Scientist: The target is replication-associated protein ORF2/G2P domain-containing protein, possibly just one domain: MIRTKKYYTGDYLELEIYNVSPRKKIIKRAERRHESSPAQKNLNSKRSQRYFVRLCNLNFKEGDFSIDLTYDDAHLPYNREQVLKDITNYVTRVRREMKKRSSEPVKYVYVISNHAGDDTGSKARPHIHMIFGNVDRDVIEDKWKAGFSNSDKLKFDEYGITGKALYMARQGKSKRCWGSSINLEKPDPIVSDKAITKSQMERIINDPSDGLYISKLVNKNNKTRYTFTDCLVEHDGRQLALFGQDEENGGNGSGFSLLIRMRKTENCRR

The starting design is an 80-residue minibinder: DKEKEILINIIEYLERNLKKFDDDEKENYLKWLKDKIKELKKNDFSKEEKKRIVKKIMFIYYLFGLPYKKELKEVIKRLR

Predicted starting complex, target first:
Amino acid sequence: MIRTKKYYTGDYLELEIYNVSPRKKIIKRAERRHESSPAQKNLNSKRSQRYFVRLCNLNFKEGDFSIDLTYDDAHLPYNREQVLKDITNYVTRVRREMKKRSSEPVKYVYVISNHAGDDTGSKARPHIHMIFGNVDRDVIEDKWKAGFSNSDKLKFDEYGITGKALYMARQGKSKRCWGSSINLEKPDPIVSDKAITKSQMERIINDPSDGLYISKLVNKNNKTRYTFTDCLVEHDGRQLALFGQDEENGGNGSGFSLLIRMRKTENCRR
Amino acid sequence: DKEKEILINIIEYLERNLKKFDDDEKENYLKWLKDKIKELKKNDFSKEEKKRIVKKIMFIYYLFGLPYKKELKEVIKRLR
């Protein structure tokens, strides 16, 4: 059967489309429990990276900031626990100052570099990547006391902040490498086993650039209109080339998965 | 524009030296350096925008443990 997962992520929409055996429903439920464990939080898998990207696009907007934080020699952390304490203390100082300036609660995510504690003669120093919402730029720069900081305004494109979020996620390879404020909305999917037929999936696989066809399927019963951005096609977890023998033999939907990315049409006005 | 010329020279130096690092994150900073050279050649920048560029350059120097060039001290002085 063909399963569709829809993720409404602020001004964006992502659809995952894949073939599922009836017995995989049981395994999916068990996997969700394990994914919520803080002790196992890393960004090594495609699924965890997609979750992180969706979380970022859902919770952050124009006027928000990214910031990179590094340590001076006097404050170099001994271990991951010290880095987590430093982040907590830093965020506490930011929240305290922002409470004086705004009623909107601070939002954040962080990813910790995988260089802490390594012999890194040719590698960058340990550091932290963060995205903040509802903050002043001077506050997030001034409240980091353990070394040096650099911030940028978030730049949104037709994928939102996916590029920045993916860059950050790729740095998060160790356990407990990332976290967020508790006040973030979660990117929970709407799941359907009846939204896309096998024939429709095969047509998309054979022409994943057909934005008109894909948009018609997505917008058929929606009040909000979405504009097509792209479609990624994978077979056995690998992205397919546009040309090659696979396309001559493919298109039946077996072993394929799709990621369709779209954006709200009302926000495409330049 | 003397600050702009100094910044381009510093950024070209950083680009060459960052290529030598075995670090997953260097490509992000290399992309920023390449894009910033193009922007500096095409556009005028305010004093405040130039200060922000210097701040990120200093962060990159610090993050990768690179020795500061004399030119970086010069541009900092000119932008005071």
């Amino acid at each position: 059967m063909i399963r569709t997962k829809k993720y409404y992520t602020g001004d964006y929409l992502e659809l995952e489309i894949y073939n599922v055996s009836p017995r995989k429903k049981i395994i999916k439920r068990a996997e969700r429990r394990h994914e919520s464990s803080p002790a196992q939080k890393n960004l090594n898998s495609k699924r965890s990276q997609r979750y992180f990207v969706r979380l970022c696009n859902l919770n952050f907007k124009e006027g928000d900031f990214s910031i990179d934080l590094t340590y001076d020699d006097a404050h170099l952390p001994y271990n991951r626990e010290q880095v987590l304490k430093d982040i907590t203390n830093y965020v506490t100082r930011v929240r305290r100052e922002m409470k004086k300036r705004s009623s909107e609660p601070v939002k954040y995510v962080y990813v910790i570099s995988n260089h802490a504690g390594d012999d890194t003669g040719s590698k960058a120093r340990p550091h932290i990547h963060m995205i903040f919402g509802n903050v002043d730029r001077d506050v997030i720069e001034d409240k980091w006391k353990a070394g040096f900081s650099n911030s940028d305004k978030l730049k949104f494109d037709e994928y939102g902040i996916t590029g920045k979020a993916l860059y950050m996620a790729r740095q998060g390879k160790s356990k407990r490498c990332w976290g967020s404020s508790i006040n973030l909305e979660k990117p929970d999917p709407i799941v359907s086993d009846k939204a896309i037929t096998k024939s429709q999936m095969e047509r998309i696989i054979n022409d994943p650039s057909d934005g008109l066809y894909i948009s018609k399927l997505v917008n058929k019963n929606n009040k909000t209109r979405y504009t097509f951005t792209d479609c990624l096609v994978e077979h056995d977890g690998r992205q397919l080339a546009l040309f090659g023998q696979d396309e001559e033999n493919g298109g039946n939907g077996s072993g394929f998965s799709l990621l369709i990315r779209m954006r709200k049409t009302e926000n495409c006005r330049r | 524009d003397k600050e702009k010329e100094i910044l381009i020279n510093i950024i070209e130096y950083l680009e060459r030296n960052l290529k030598k690092f075995d670090d997953d994150e260097k490509e992000n900073y290399l992309k920023w350096l390449k894009d910033k050279i193009k922007e500096l050649k095409k556009n005028d920048f305010s004093k405040e925008e130039k200060k922000r560029i210097v701040k990120k350059i200093m962060f990159i120097y610090y993050l990768f443990g690179l020795p500061y060039k004399k030119e970086l001290k010069e541009v900092i002085k000119r932008l005071r």

Where does it sit?

Colleague: Mainly, its second and third helices meet target strands bearing Asp68, His127 and Phe148 through Asp152, plus neighboring helices and loops. All structures and binding outcomes here are computed predictions, not measurements. Each variant mutates the baseline, the best binder so far; the contact partners named are target residues.

Scientist: What about methionine 58 to leucine with glutamate 71 to serine?

Colleague: These residues, in helices 3 and 4, make no lasting target contact. Predicted binding is improved, and this becomes the baseline. Neither replacement gains a steady partner, so contacts don't explain why.

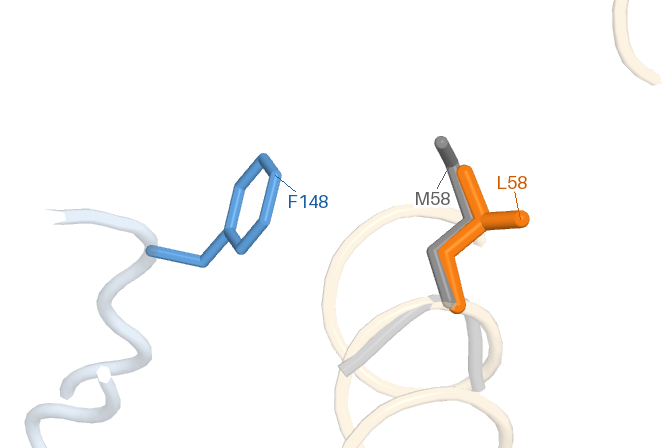
Methionine 58 to leucine near target Phe148, with the old side chain gray, the new orange and the target blue. The close-ups each come from a single predicted structure, whose polar contacts are dashed; the discussion ignores those that don't recur across predictions.

Scientist: Glutamate 25 to aspartate, arginine 52 to aspartate and phenylalanine 59 to histidine?

Colleague: Glu25, in helix 2, hydrogen-bonds to His127 and His129. In helix 3, Arg52 salt-bridges Glu141, despite like-charged Arg137 nearby, and Phe59 rests against Asp68, Thr70 and Phe148 through Asn150. The modelled interface deteriorates sharply, with no reliable pose. Shortened reach, reversed charge and poorer packing could each contribute.

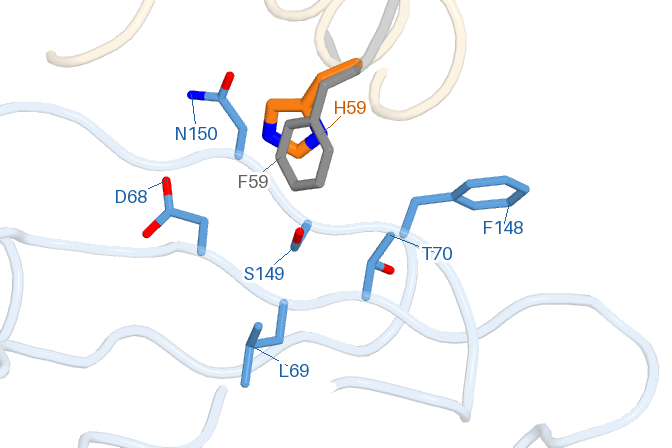
Phenylalanine 59 to histidine, overlaid on the baseline pose near target Thr70 and Phe148.

Scientist: Phenylalanine 21 to tyrosine?

Colleague: This loop residue leans on Lys123 and Ala124. Predicted binding is essentially unchanged, so the baseline stays. Tyrosine hydrogen-bonds to both backbones, perhaps merely repaying the cost of shedding water.

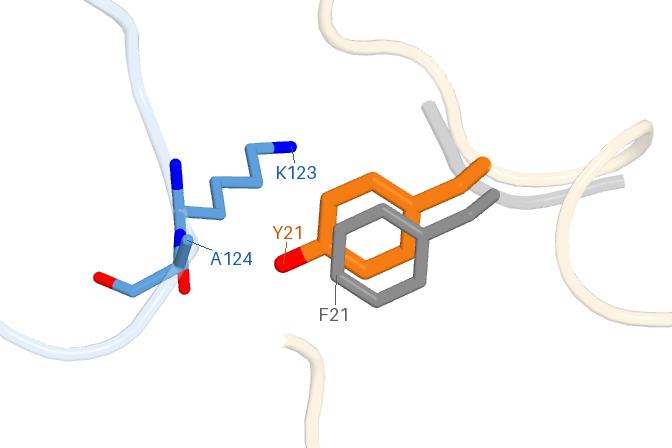
Phenylalanine 21 to tyrosine beside target Lys123 and Ala124.

Scientist: Tyrosine 29 to methionine, tryptophan 32 to tyrosine and arginine 52 to serine?

Colleague: In helix 2, Tyr29 hydrogen-bonds to Asp68 and Trp32 lacks a steady partner; Arg52 pairs with Glu141. The predicted loss is large and the placement uncertain, possibly because both polar links are sacrificed.

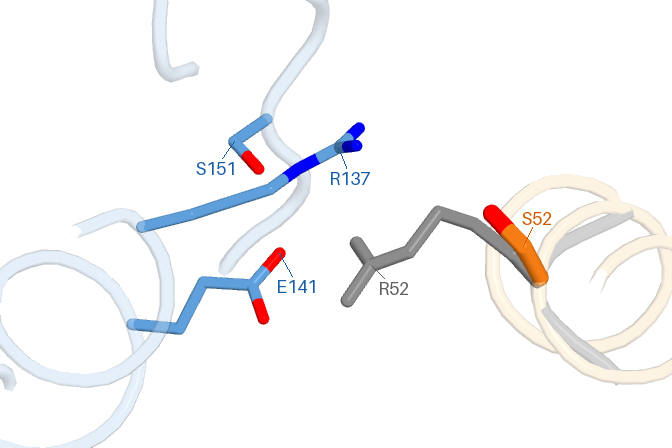
Arginine 52 to serine, overlaid on the baseline pose near target Arg137 and Glu141.

Scientist: Aspartate 23 to arginine, arginine 52 to asparagine and tyrosine 62 to arginine?

Colleague: Loop residue Asp23 hydrogen-bonds to Ser122 through Ala124, Arg52 bridges to Glu141, and Tyr62, in helix 3, contacts Thr70, Arg125 and Phe148. This variant is far inferior by the score, without a dependable pose. Target Lys123 and Arg125 may repel the new arginines.

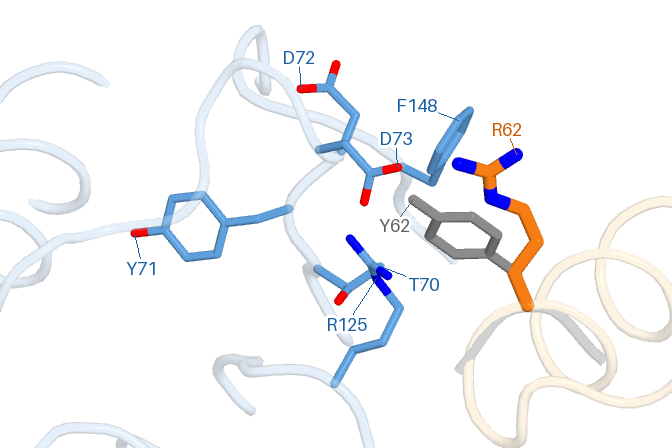
Tyrosine 62 to arginine, overlaid on the baseline pose near target Arg125 and Phe148.

Scientist: Aspartate 23 to asparagine with asparagine 28 to phenylalanine?

Colleague: Asp23 holds that target loop, and Asn28, in helix 2, touches Tyr167. The pair is expected to hurt. Phe28 meets Lys164 and Tyr167, but Asn23 only grazes the loop, so lost hydrogen bonds may outweigh added packing.

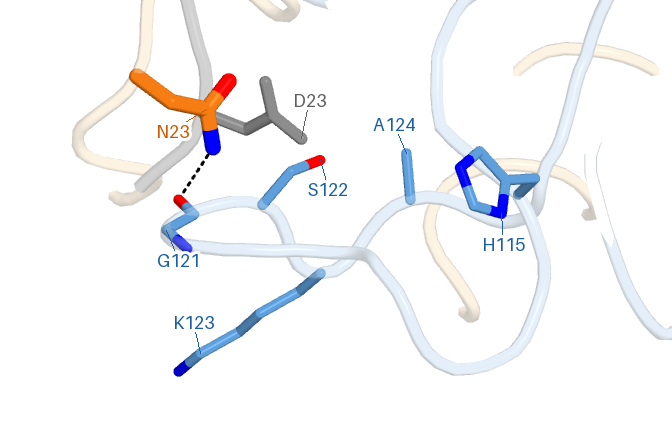
Aspartate 23 to asparagine beside target Ser122, Lys123 and Ala124.

Scientist: Glutamate 25 to isoleucine, asparagine 28 to tryptophan and phenylalanine 59 to arginine?

Colleague: The originals meet the two histidines, Tyr167 and the Phe148 patch, respectively. Predicted binding is greatly reduced, and no clear pose emerges. Isoleucine's side chain cannot hydrogen-bond, and burying arginine is probably costly.

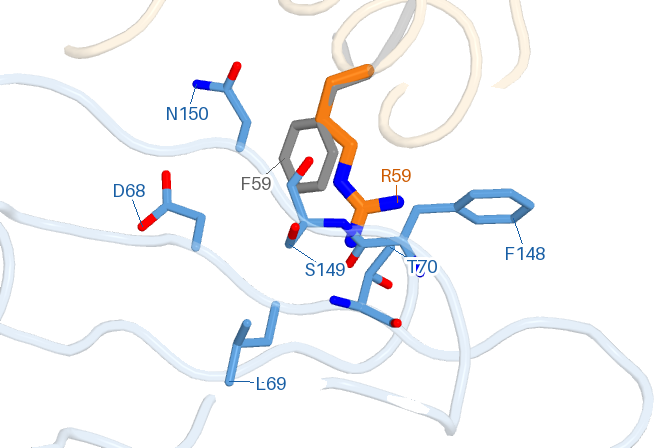
Phenylalanine 59 to arginine, overlaid on the baseline pose near target Asp68 and Phe148.

Scientist: Aspartate 24 to asparagine, tyrosine 62 to alanine and leucine 63 to phenylalanine?

Colleague: Loop residue Asp24 brushes Tyr167, Gln171 and Lys173; Tyr62 covers Thr70, Arg125 and Phe148; Leu63, in helix 3, lies against Ala124 and His127. The modelled interface deteriorates. Asn24 skims Gln171, Ala62 keeps only Phe148, and Phe63 meets both histidines. The binder shifts and loses contacts with Ser122 and Lys123, perhaps accommodating the redistributed bulk.

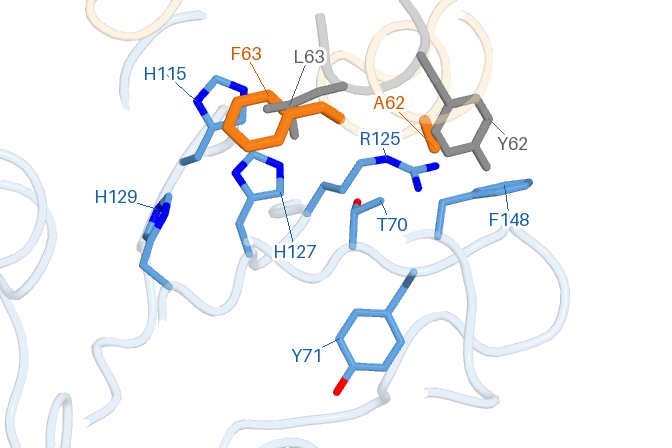
Tyrosine 62 to alanine and leucine 63 to phenylalanine near target His127, His129 and Phe148.

Scientist: Glutamate 25 to serine, tyrosine 29 to valine and arginine 52 to tyrosine?

Colleague: Their partners include the histidines, Asp68 and Glu141, respectively. A large predicted loss follows, with the pose unresolved. Probably the replacements cannot maintain those polar links.

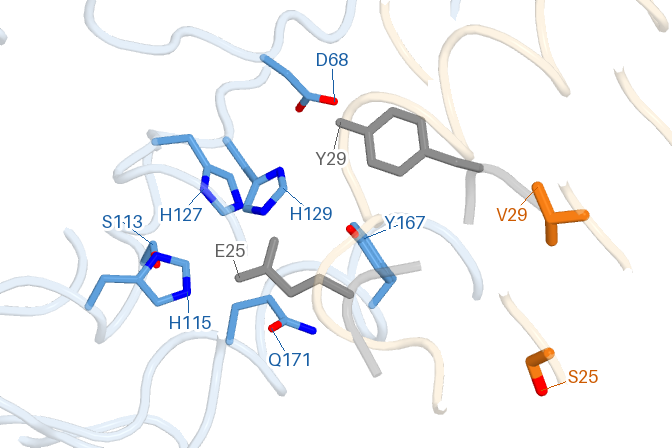
Glutamate 25 to serine and tyrosine 29 to valine, overlaid on the baseline pose near target Asp68, His127 and His129.

Scientist: Lysine 55 to asparagine?

Colleague: Lys55, in helix 3, also salt-bridges Glu141. This mutation alone is expected to hurt badly, leaving no trustworthy pose. That suggests the bridge matters, since short, neutral asparagine cannot form it.

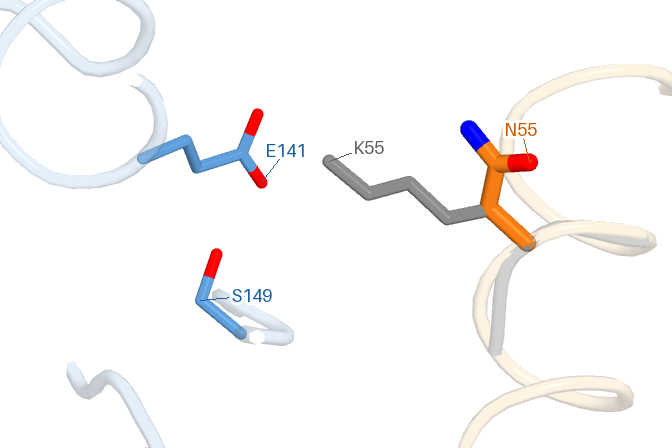
Lysine 55 to asparagine, overlaid on the baseline pose near target Glu141 and Ser149.

Scientist: Lysine 56 to glycine?

Colleague: Lys56 lies against Asn150 and pairs with Asp152. Predicted binding is reduced. Glycine hardly reaches the target, although binder Lys36 picks up Asp152. Lost packing and a more flexible helix 3 may be responsible.

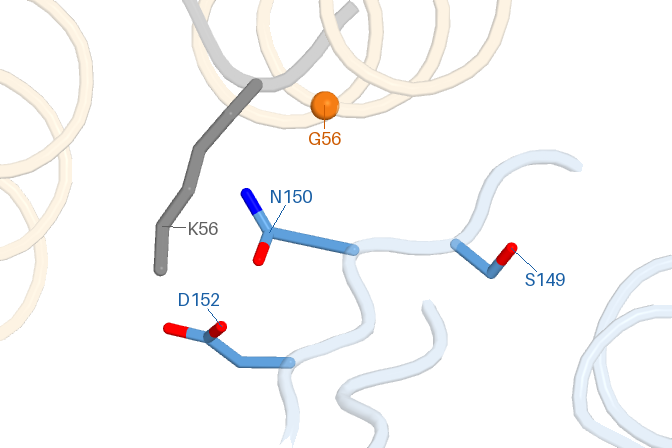
Lysine 56 to glycine beside target Asn150 and Asp152.

Scientist: Tryptophan 32 to glutamine?

Colleague: Trp32 has no persistent target contact. The variant is far superior by the score and becomes the baseline. Gln32 hydrogen-bonds to Asn150, and binder Asn28 gains a hydrogen bond to Tyr167, though binder Asp23 and Tyr62 lose some contacts. A smaller polar side chain may seat helix 2 better.

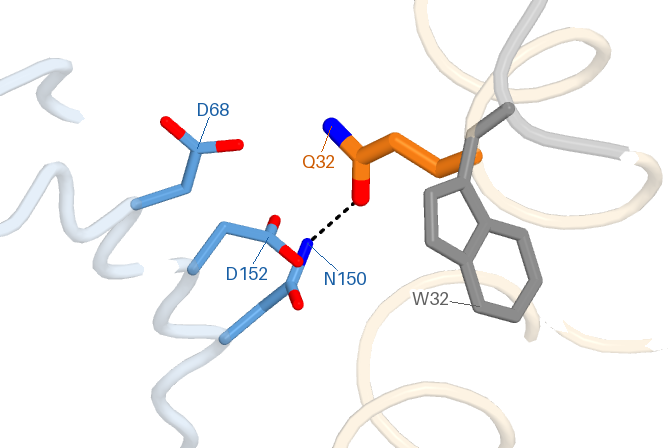
Tryptophan 32 to glutamine near target Asp68, Asn150 and Asp152.

Scientist: Aspartate 23 to valine, phenylalanine 59 to tryptophan and phenylalanine 64 to tyrosine?

Colleague: Asp23 now just brushes the Ser122 loop, Phe59 covers the Phe148 patch, and Phe64, in helix 3, touches Ala124. The modelled interface deteriorates severely, with no settled placement. Tryptophan may be too bulky, but its effect isn't isolated.

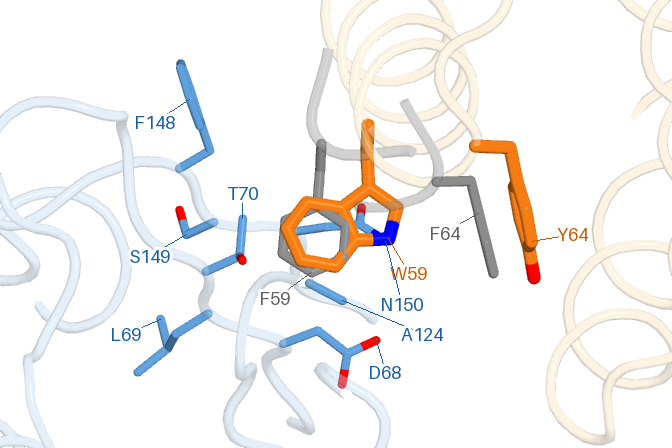
Phenylalanine 59 to tryptophan and phenylalanine 64 to tyrosine, overlaid on the baseline pose near target Ala124 and Phe148.

Scientist: Glutamate 25 to aspartate, tyrosine 29 to lysine and arginine 52 to lysine?

Colleague: Glu25 now hydrogen-bonds to Ser113, both histidines and Tyr167; Tyr29 holds Asp68, and Arg52 holds Glu141. Predicted binding is much reduced, and the pose is doubtful. Positions 25 and 52 keep their charges, so reach, shape or the lost ring may matter.

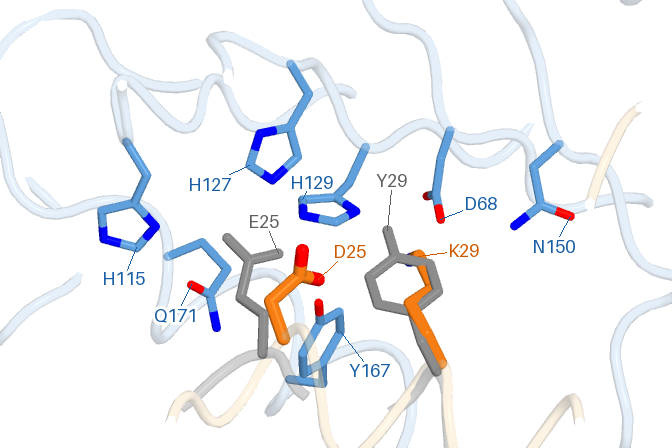
Glutamate 25 to aspartate and tyrosine 29 to lysine, overlaid on the baseline pose near target Asp68, His127 and Tyr167.

Scientist: Aspartate 24 to glutamate, aspartate 35 to glutamate and leucine 63 to methionine?

Colleague: Asp24 now salt-bridges Lys173, and Asp35, in helix 2, pairs with Lys155. Leu63 contacts Ala124 and His127 and shares a backbone hydrogen bond with Arg125. There is a predicted gain, and all three mutations are kept. Those contacts persist, and Glu24 also touches Gly121. Longer side chains may reach more comfortably, though none earns individual credit.

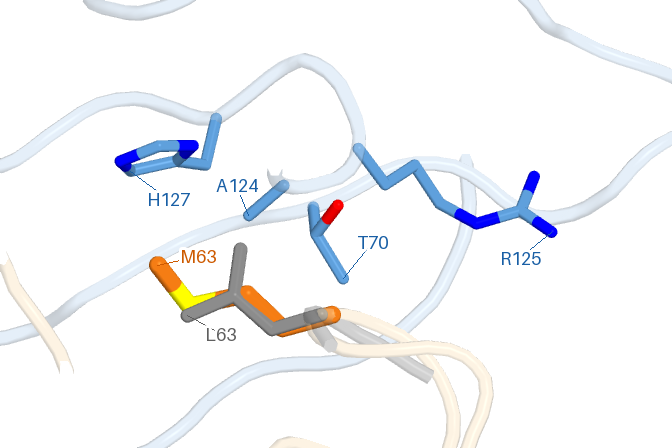
Leucine 63 to methionine near target Ala124, Arg125 and His127.

Scientist: Which design is best overall?

Colleague: That variant, far superior to the start by the score, carries Glu24, Gln32, Glu35, Leu58, Met63 and Ser71: DKEKEILINIIEYLERNLKKFDDEEKENYLKQLKEKIKELKKNDFSKEEKKRIVKKILFIYYMFGLPYKKSLKEVIKRLR

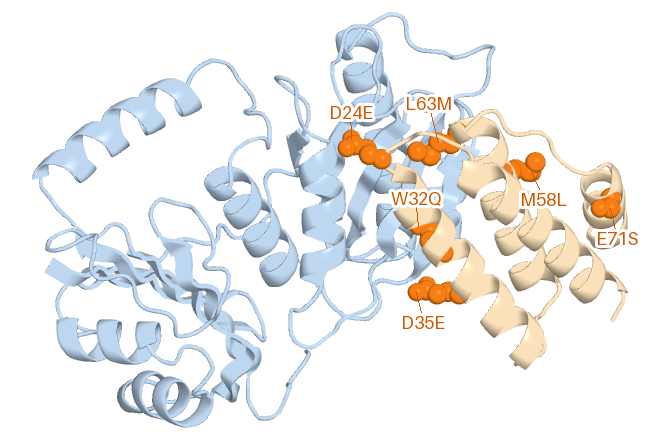
The final complex, with the target pale blue, the binder pale orange and mutated side chains as orange spheres.

Scientist: What does this target want from a binder?

Colleague: The predictions favor compact hydrophobic packing surrounded by long polar side chains. Single mutations give the clearest support: glutamine at binder position 32 for target Asn150, and lysines at 55 and 56 for Glu141 and Asp152.

Combined mutations suggest, less certainly, glutamate at 25 for the histidines, tyrosine at 29 for Asp68, and arginine at 52 for Glu141. They also favor binder Phe59 and Tyr62 against target Phe148, a flexible nonpolar residue at 63, aspartate at 23 by the Ser122 loop, and glutamates at 24 and 35 facing target lysines.

The predictions argue against shortening or neutralizing those charged side chains, keeping tryptophan at 32, or adding charge or bulk at 59.